# Reshaping a nanobody against ApaG

The lone tryptophan of the bacterial protein ApaG lay on a strand at the binding site, forming a hydrophobic patch with an isoleucine and a valine. All structures and outcomes here were inferred from computational predictions, not measured.

Target sequence: MSAENKILIEVFPRYIADQSMPSAHKYAFAYTIKITNAGATAAKLISRHWLITDANGKVEDVRGEGVIGKTPYLKPGEEFTYTSGALIETAVGVMQGEYTMLSDSGENFDVPIPRFTLSIPRTLH

Starting nanobody: EVQLVESGGGLVQPGRSLTLSCAASGFEVRFSVMGWYRQAPGKQRELVALIFFIETYSADSVKGRFTISRDNAKNSIYLQMNSLRPEDTALYYCAKRKTSIPAAPDPKSAYWGQGTQVTVSS

Structure prediction before any mutation:
Amino acid sequence: MSAENKILIEVFPRYIADQSMPSAHKYAFAYTIKITNAGATAAKLISRHWLITDANGKVEDVRGEGVIGKTPYLKPGEEFTYTSGALIETAVGVMQGEYTMLSDSGENFDVPIPRFTLSIPRTLH
Amino acid sequence: EVQLVESGGGLVQPGRSLTLSCAASGFEVRFSVMGWYRQAPGKQRELVALIFFIETYSADSVKGRFTISRDNAKNSIYLQMNSLRPEDTALYYCAKRKTSIPAAPDPKSAYWGQGTQVTVSS
């Protein structure tokens, strides 16, 4: 990313045991994403693209406008944090994707979301 | 075998409240991305509210006035509509998303109910 168009992405996944039913192959996860405009130009989040891969190799490709029904506009130094969820059929999976941003300069640019793992907590014995 | 049956629509005066209900069968609402959508005459269908787990979203046009909720025991979702305005007049649909995450509406990615009409007029 150029110095004018620099977006930092931080992802914090967690397992939601009380919304899961492993006996039915339903594993629920939340992920909190912090989006920071570290560049010199304001930008608006237009859309997202997710690839979700479970431990059986099943891939889900999801596209949508905005995030959680919003298209945040971030001035330099501003941040936006949101939480969303995923339901997969295995105890482990991977998410990756990108956001499409529109700069105030009129340029569209893509911001990769760092690949992250969805996993149940390891039980120590 | 997914079925969604909306109810609770009607004619109300501005400033009043309504509660819409959606009874679901063929799946469990607790494990689903569920939502309310509306379509006014001459307009495209728009997302009103989503619920997934304990998290909810409401569209900006209804934020603070409409609340989506879920009753897992009744396998139902609800839309509490307060402070109704004439511009809320629409056919309201219950929807179940086919995807494993909340996403923007795509008619092909959801199962839909038949809709319930809400009319707000003085």

Numbering runs sequentially along each chain, without an antibody scheme. Each round made substitutions in the working design, the best nanobody so far.

## Round 1: F31Y+A103L

F31 in CDR1 rested against target M21, K26 and L87, while A103 in CDR3 grazed target R48, V62 and R63. The prediction read as a probable loss in affinity, and the pair was dropped. No reliable pose emerged to show which substitution was responsible.

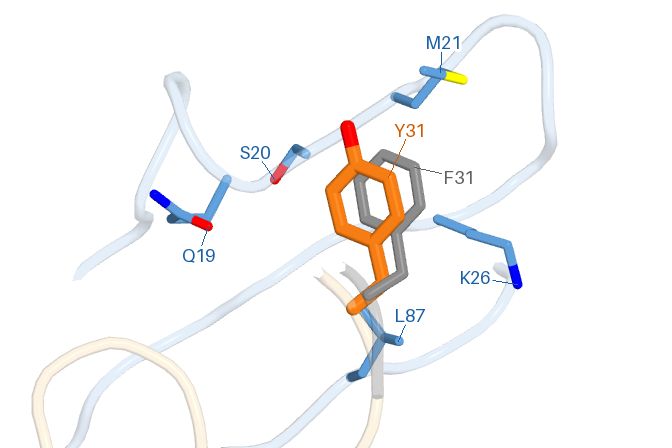
F31Y near target M21, K26 and L87, with the old side chain gray, the new one orange and target residues blue. These views use one predicted model apiece and draw its polar contacts as dashes; only those that persist from model to model count as bonds in the text.

## Round 2: F52L+S100Y

F52 in CDR2 covered target G85 and A86, and S100 in CDR3 hydrogen-bonded to target E60 and L87. According to the prediction, the pair made the binder worse at holding ApaG, so it was discarded. The pose was uncertain, though tyrosine may have been too bulky to replace serine.

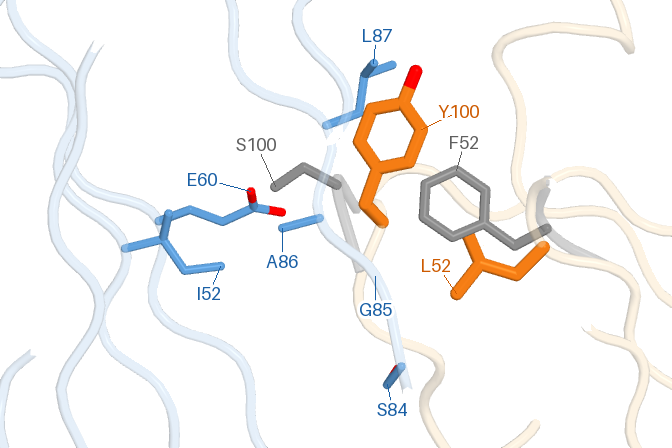
S100Y and F52L laid onto the earlier pose, near target E60, G85, A86 and L87.

## Round 3: S100N+I101F

Beside S100 and its bonds to target E60 and L87, binder I101 sat against target W50, I52, V62 and A86. In a word, the predicted result was worse, and neither change stayed. The binder could not be placed confidently, so crowding by the ring was only a possibility.

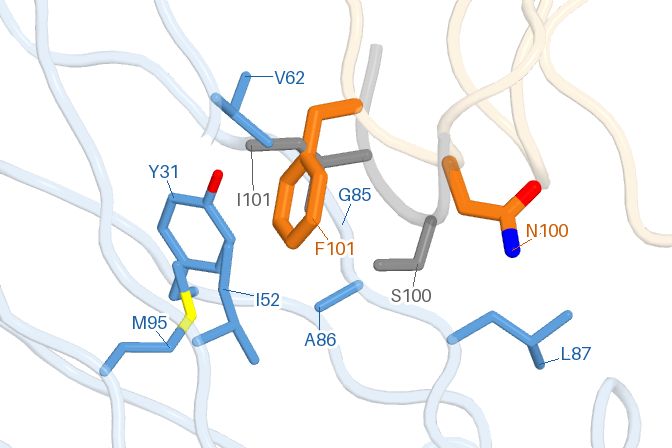
I101F and S100N near target I52, V62, A86 and L87.

## Round 4: E55S+A103W

E55 in CDR2 brushed target T83 and S84, as A103 did target R48, V62 and R63. The variant was predicted to engage ApaG less tightly than the working design and was set aside. Without a dependable pose, contacts offered no explanation.

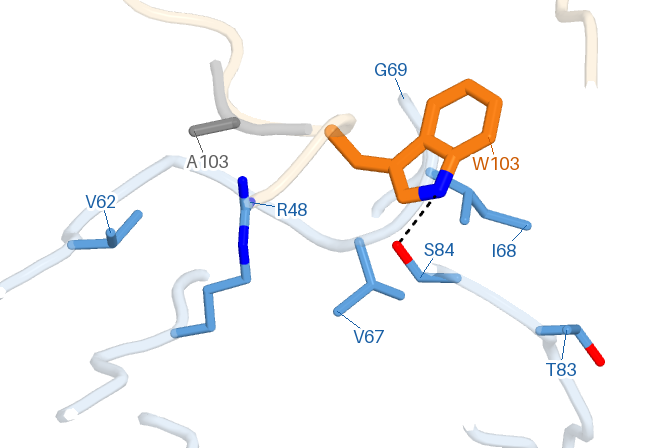
A103W near target R48, V62, I68 and S84.

## Round 5: Y57L+I101V

Y57 in CDR2 lay against target I68 and G69, hydrogen-bonding to the latter's backbone, while I101 occupied the tryptophan patch. The pair yielded a binder expected to grip about as firmly, so the working design stood.

L57 kept only target I68, and V101 lost target W50. New packing of binder F52 on target L87 and binder F53 on target A86 may have compensated.

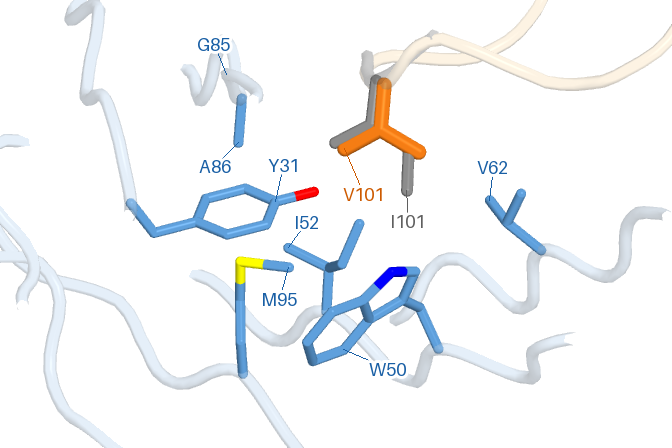
I101V near target W50, I52, V62 and A86.

## Round 6: F52L

The ring over target G85 and A86 was now replaced alone. Predicted affinity stayed about where it was, and the substitution was not adopted. L52 merely skimmed target S84, but binder F53 picked up target G85, A86 and L87, suggesting that one ring could cover for the other.

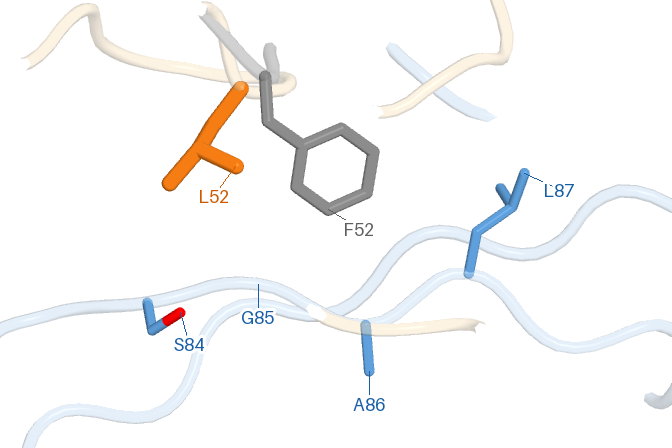
F52L beside target S84, G85, A86 and L87.

## Round 7: E55L+P102M

E55 lightly touched target T83 and S84, and the backbone of P102 in CDR3 hydrogen-bonded to target R48. The prediction pointed to a probable gain in affinity, and this became the working design.

L55 settled against target T83 and S84, while the M102 backbone bonded to target S84 and the G85 backbone. Replacing proline frees a backbone NH, which may have allowed pairing with this strand, although leucine's packing could also explain the gain.

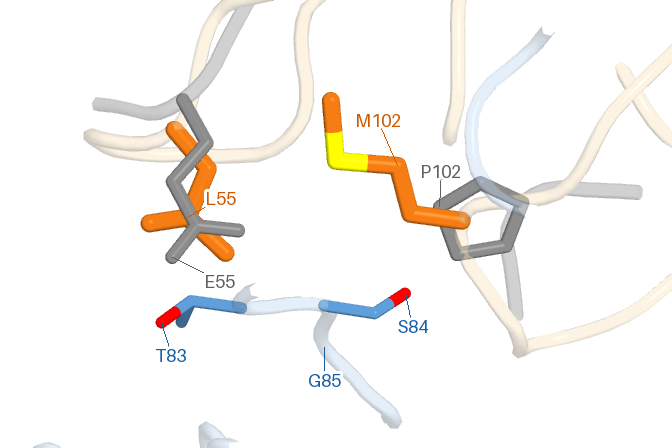
P102M and E55L beside target T83, S84 and G85.

## Round 8: F31V+T99V

F31 leaned on target M21 and K26, and T99 in CDR3 on target V62. The prediction made this binder far worse at holding ApaG, and it was rejected. No trustworthy pose remained. Valine may have lacked the ring's reach, but T99V could equally have been at fault.

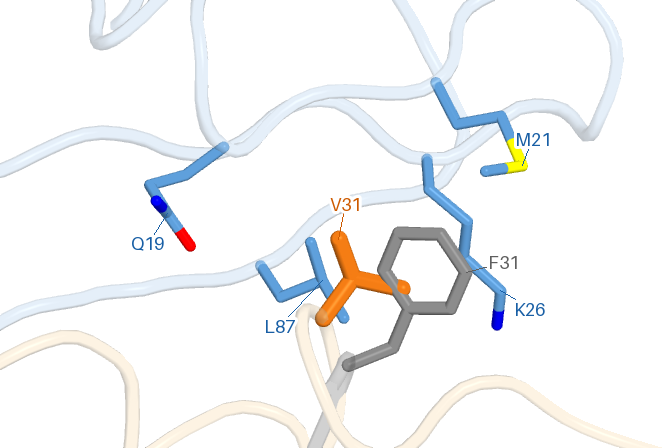
F31V near target Q19, M21, K26 and L87.

## Round 9: I101F+A104K

I101 contacted target W50, I52 and V62, while A104 in CDR3 just reached target R48, E65, I68 and G69. The computed verdict, in short, was far worse, and the pair was dropped. With the pose unresolved, an oversized ring or a lysine repelled by target R48 remained conjectures.

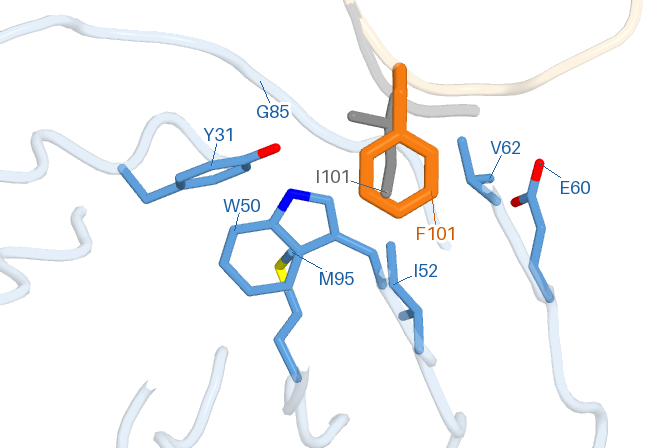
I101F near target Y31, W50, I52 and V62.

## Round 10: F53Y+D106A

F53 in CDR2 nestled against target Q19 and A28, and D106 in CDR3 grazed target R63. The variant was predicted to engage ApaG far less tightly and was abandoned. It had no convincing pose. Burying a hydroxyl may have been costly, but the lost charge was not tested separately.

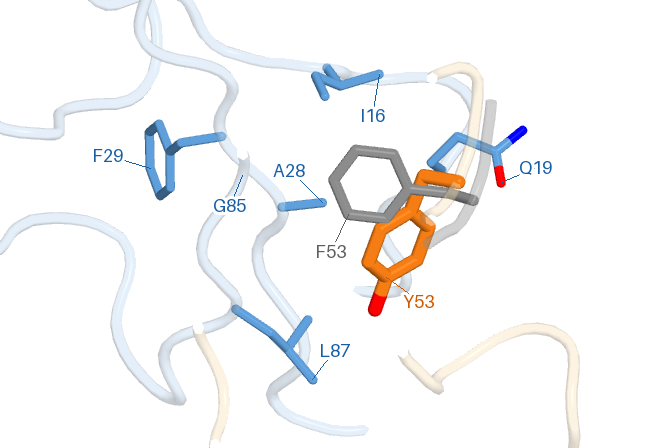
F53Y near target I16, Q19, A28 and L87.

## Round 11: I101V

I101, still against target W50, I52 and V62, was shortened by one carbon. This yielded a binder expected to grip more firmly, and it was carried forward.

V101 kept target I52 and V62 but left W50. Binder F31 regained target L87, and binder R97 no longer sat near the like-charged target R48. The smaller residue perhaps let the binder seat better, a benefit that Y57L or the earlier background may have hidden in round 5.

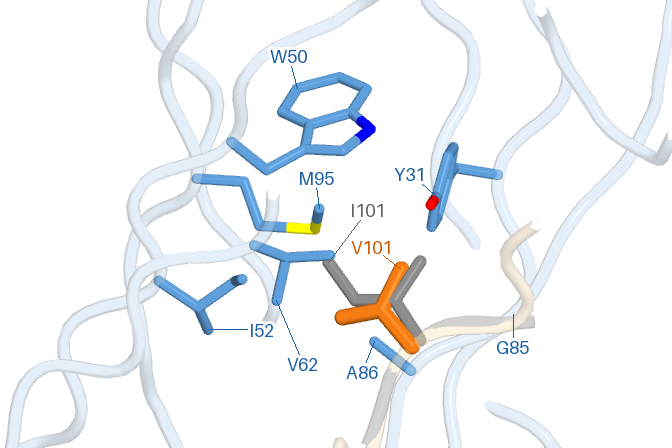
I101V beside target W50, I52 and V62.

## Round 12: I54D+A103Q

I54 in CDR2 rested on target Q19, and A103 scarcely met target R48 and V62. Predicted affinity rose, and both substitutions were kept.

D54 hydrogen-bonded to target Q19, and Q103 stretched against target R48 and V62. These gains apparently outweighed placing an acid near target D18 and losing the side-chain hydrogen bonds of binder S100.

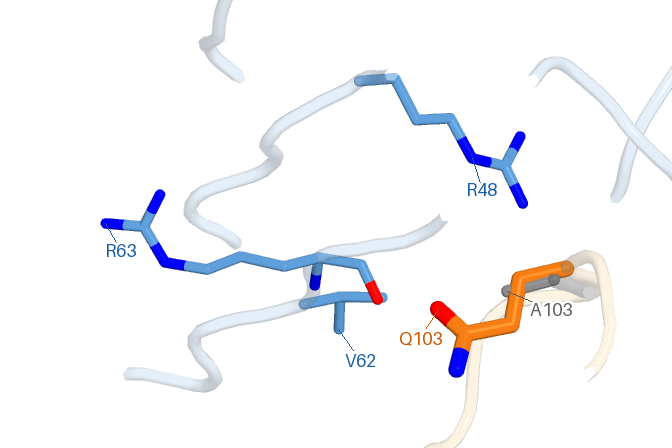
A103Q near target R48, V62 and R63.

## Round 13: S100H+P105A

S100 held target E60 and L87 through its backbone, whereas P105 in CDR3 had no lasting contact. The prediction indicated a probable gain in affinity, and the pair joined the working design.

H100 preserved those backbone bonds and added packing and a side-chain hydrogen bond to target E60. A105 only brushed target R63 and G64, though removing proline might have relaxed the loop.

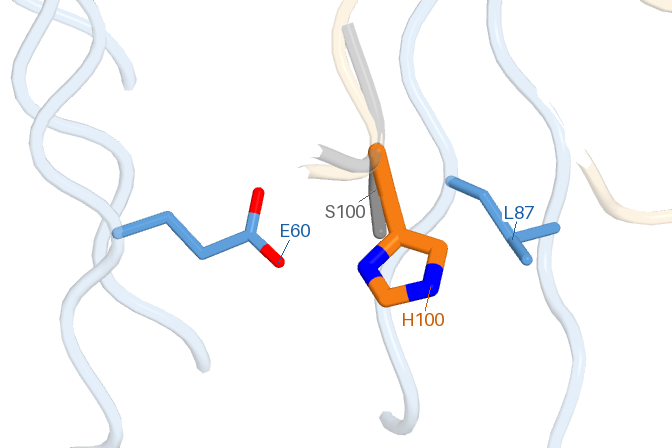
S100H beside target E60 and L87.

## Round 14: F52A+Y57N

F52 covered target G85 and A86, and Y57 lay along target I68, G69 and K70. According to the prediction, losing both rings made the binder better at holding ApaG, and the pair was retained.

A52 made no steady contact, while N57 hydrogen-bonded to the backbone of target I68. Binder L50 reached target I68 and binder F53 reached target G85, although H100 lost target E60. Smaller side chains plausibly let their neighbours fit closer.

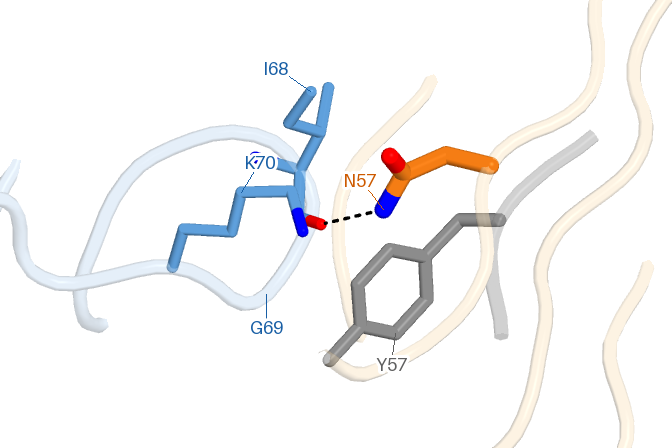
Y57N beside target I68, G69 and K70.

## Round 15: N57H+T99N

N57 touched and hydrogen-bonded to target I68, and T99 lay against target E60 and V62. In a word, the prediction was neutral, so the working design stood. H57 moved its hydrogen bond to the backbone of target T83, possibly an even trade, and N99 kept only target E60.

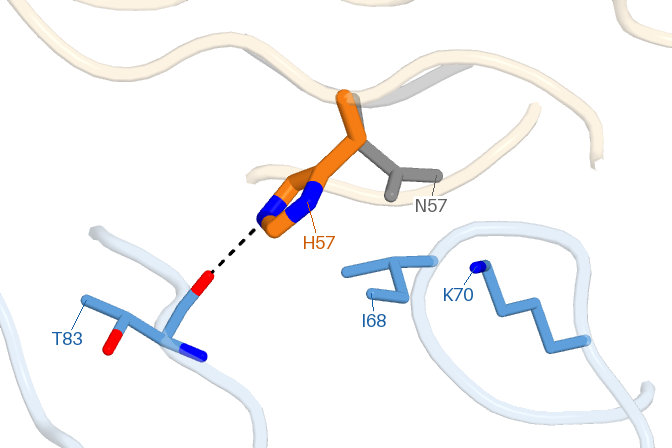
N57H near target I68, K70 and T83.

## Round 16: F53L+N57T

F53 now spanned target I16, Q19, A28, G85, A86 and L87, while N57 held target I68. The variant was predicted to engage ApaG far less tightly and was discarded.

T57 reproduced asparagine's contacts, but L53 retained only target Q19 and A28. The missing ring was the likelier cause, although binder L50 also lost target I68.

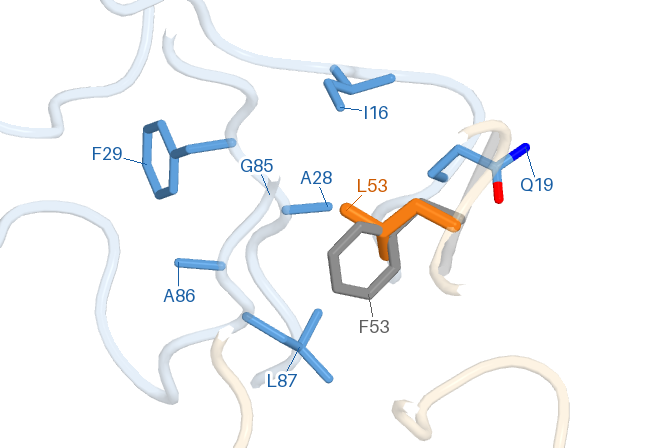
F53L among target I16, Q19, A28, G85, A86 and L87.

## Round 17: N57H+A104P

N57 was bonded to target I68, and A104 no longer had a steady partner. The pair yielded a binder expected to grip about as firmly, and it was not kept.

H57 again bonded to target T83, and P104 met target I68 and G69. Binder L50 and T99 lost target I68 and V62 respectively, perhaps cancelling any benefit.

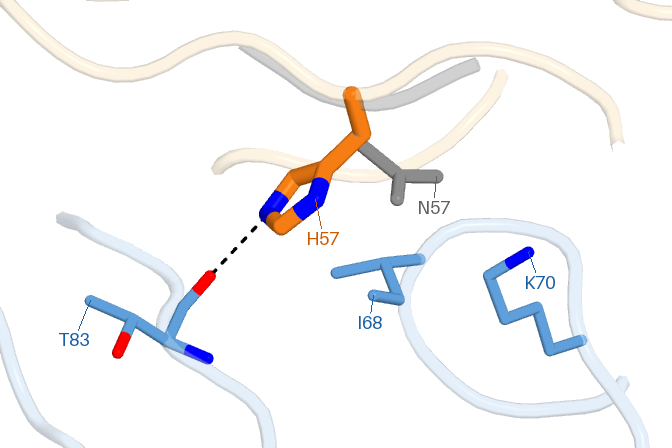
N57H beside target I68, K70 and T83.

## Round 18: V101F+Q103N

V101 touched target I52 and V62, while Q103 lay against target R48 and G64, hydrogen-bonding to the arginine. Predicted affinity fell, and the pair was rejected.

F101 reached further, adding target Y31, W50, A86 and M95, and N103 bonded to target R48, S84 and I68. These richer contacts did not explain the decline. Strain, or the packing lost by binder L50, T99 and position 103, may have outweighed them.

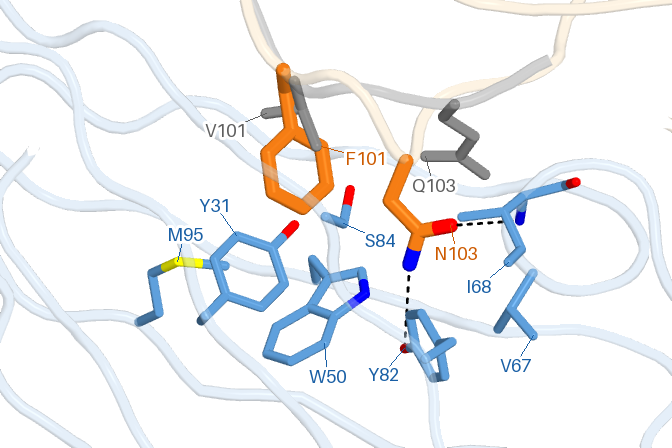
V101F and Q103N near target Y31, W50, I68, S84 and M95.

## What ApaG wanted from a binder

The best design came from round 14 and carried F52A+I54D+E55L+Y57N+S100H+I101V+P102M+A103Q+P105A. It was predicted to bind far better than the start, with a confidently modelled interface.

Final sequence: EVQLVESGGGLVQPGRSLTLSCAASGFEVRFSVMGWYRQAPGKQRELVALIAFDLTNSADSVKGRFTISRDNAKNSIYLQMNSLRPEDTALYYCAKRKTHVMQAADPKSAYWGQGTQVTVSS

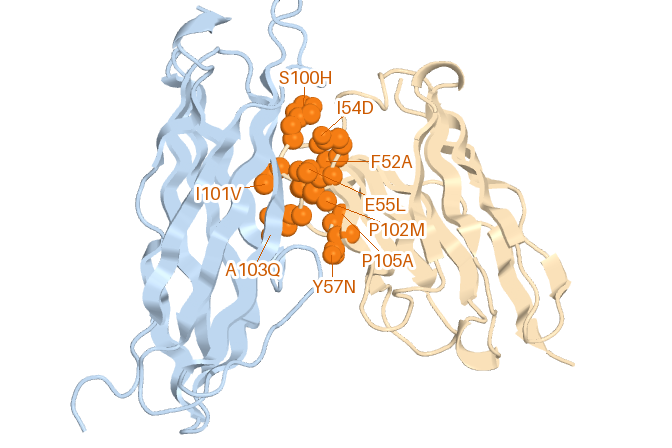
The final complex, with ApaG pale blue, the nanobody pale orange and substituted side chains as orange spheres.

In CDR2, the predictions favored phenylalanine at binder position 53, bridging target I16, Q19 and A28 to the G85–L87 strand. The best design paired it with leucine at 55 against target T83 and S84, and a compact hydrogen-bonding residue at 57 beside target I68. Binder position 52 needed no ring. In CDR1, F31 remained against target M21, K26 and L87.

In CDR3, they favored a small branched residue at 101 for the hydrophobic patch, valine being the only gain isolated by a single substitution. On either side, the backbones of binder H100 and M102 paired with target L87 and G85, while Q103 supplied a polar partner for target R48.

The predictions argued against phenylalanine at binder position 101, large hydrophobic residues at 103, and replacing F31 or F53, although each was tested only alongside another change. Overall, they favored close fit and backbone pairing over added bulk.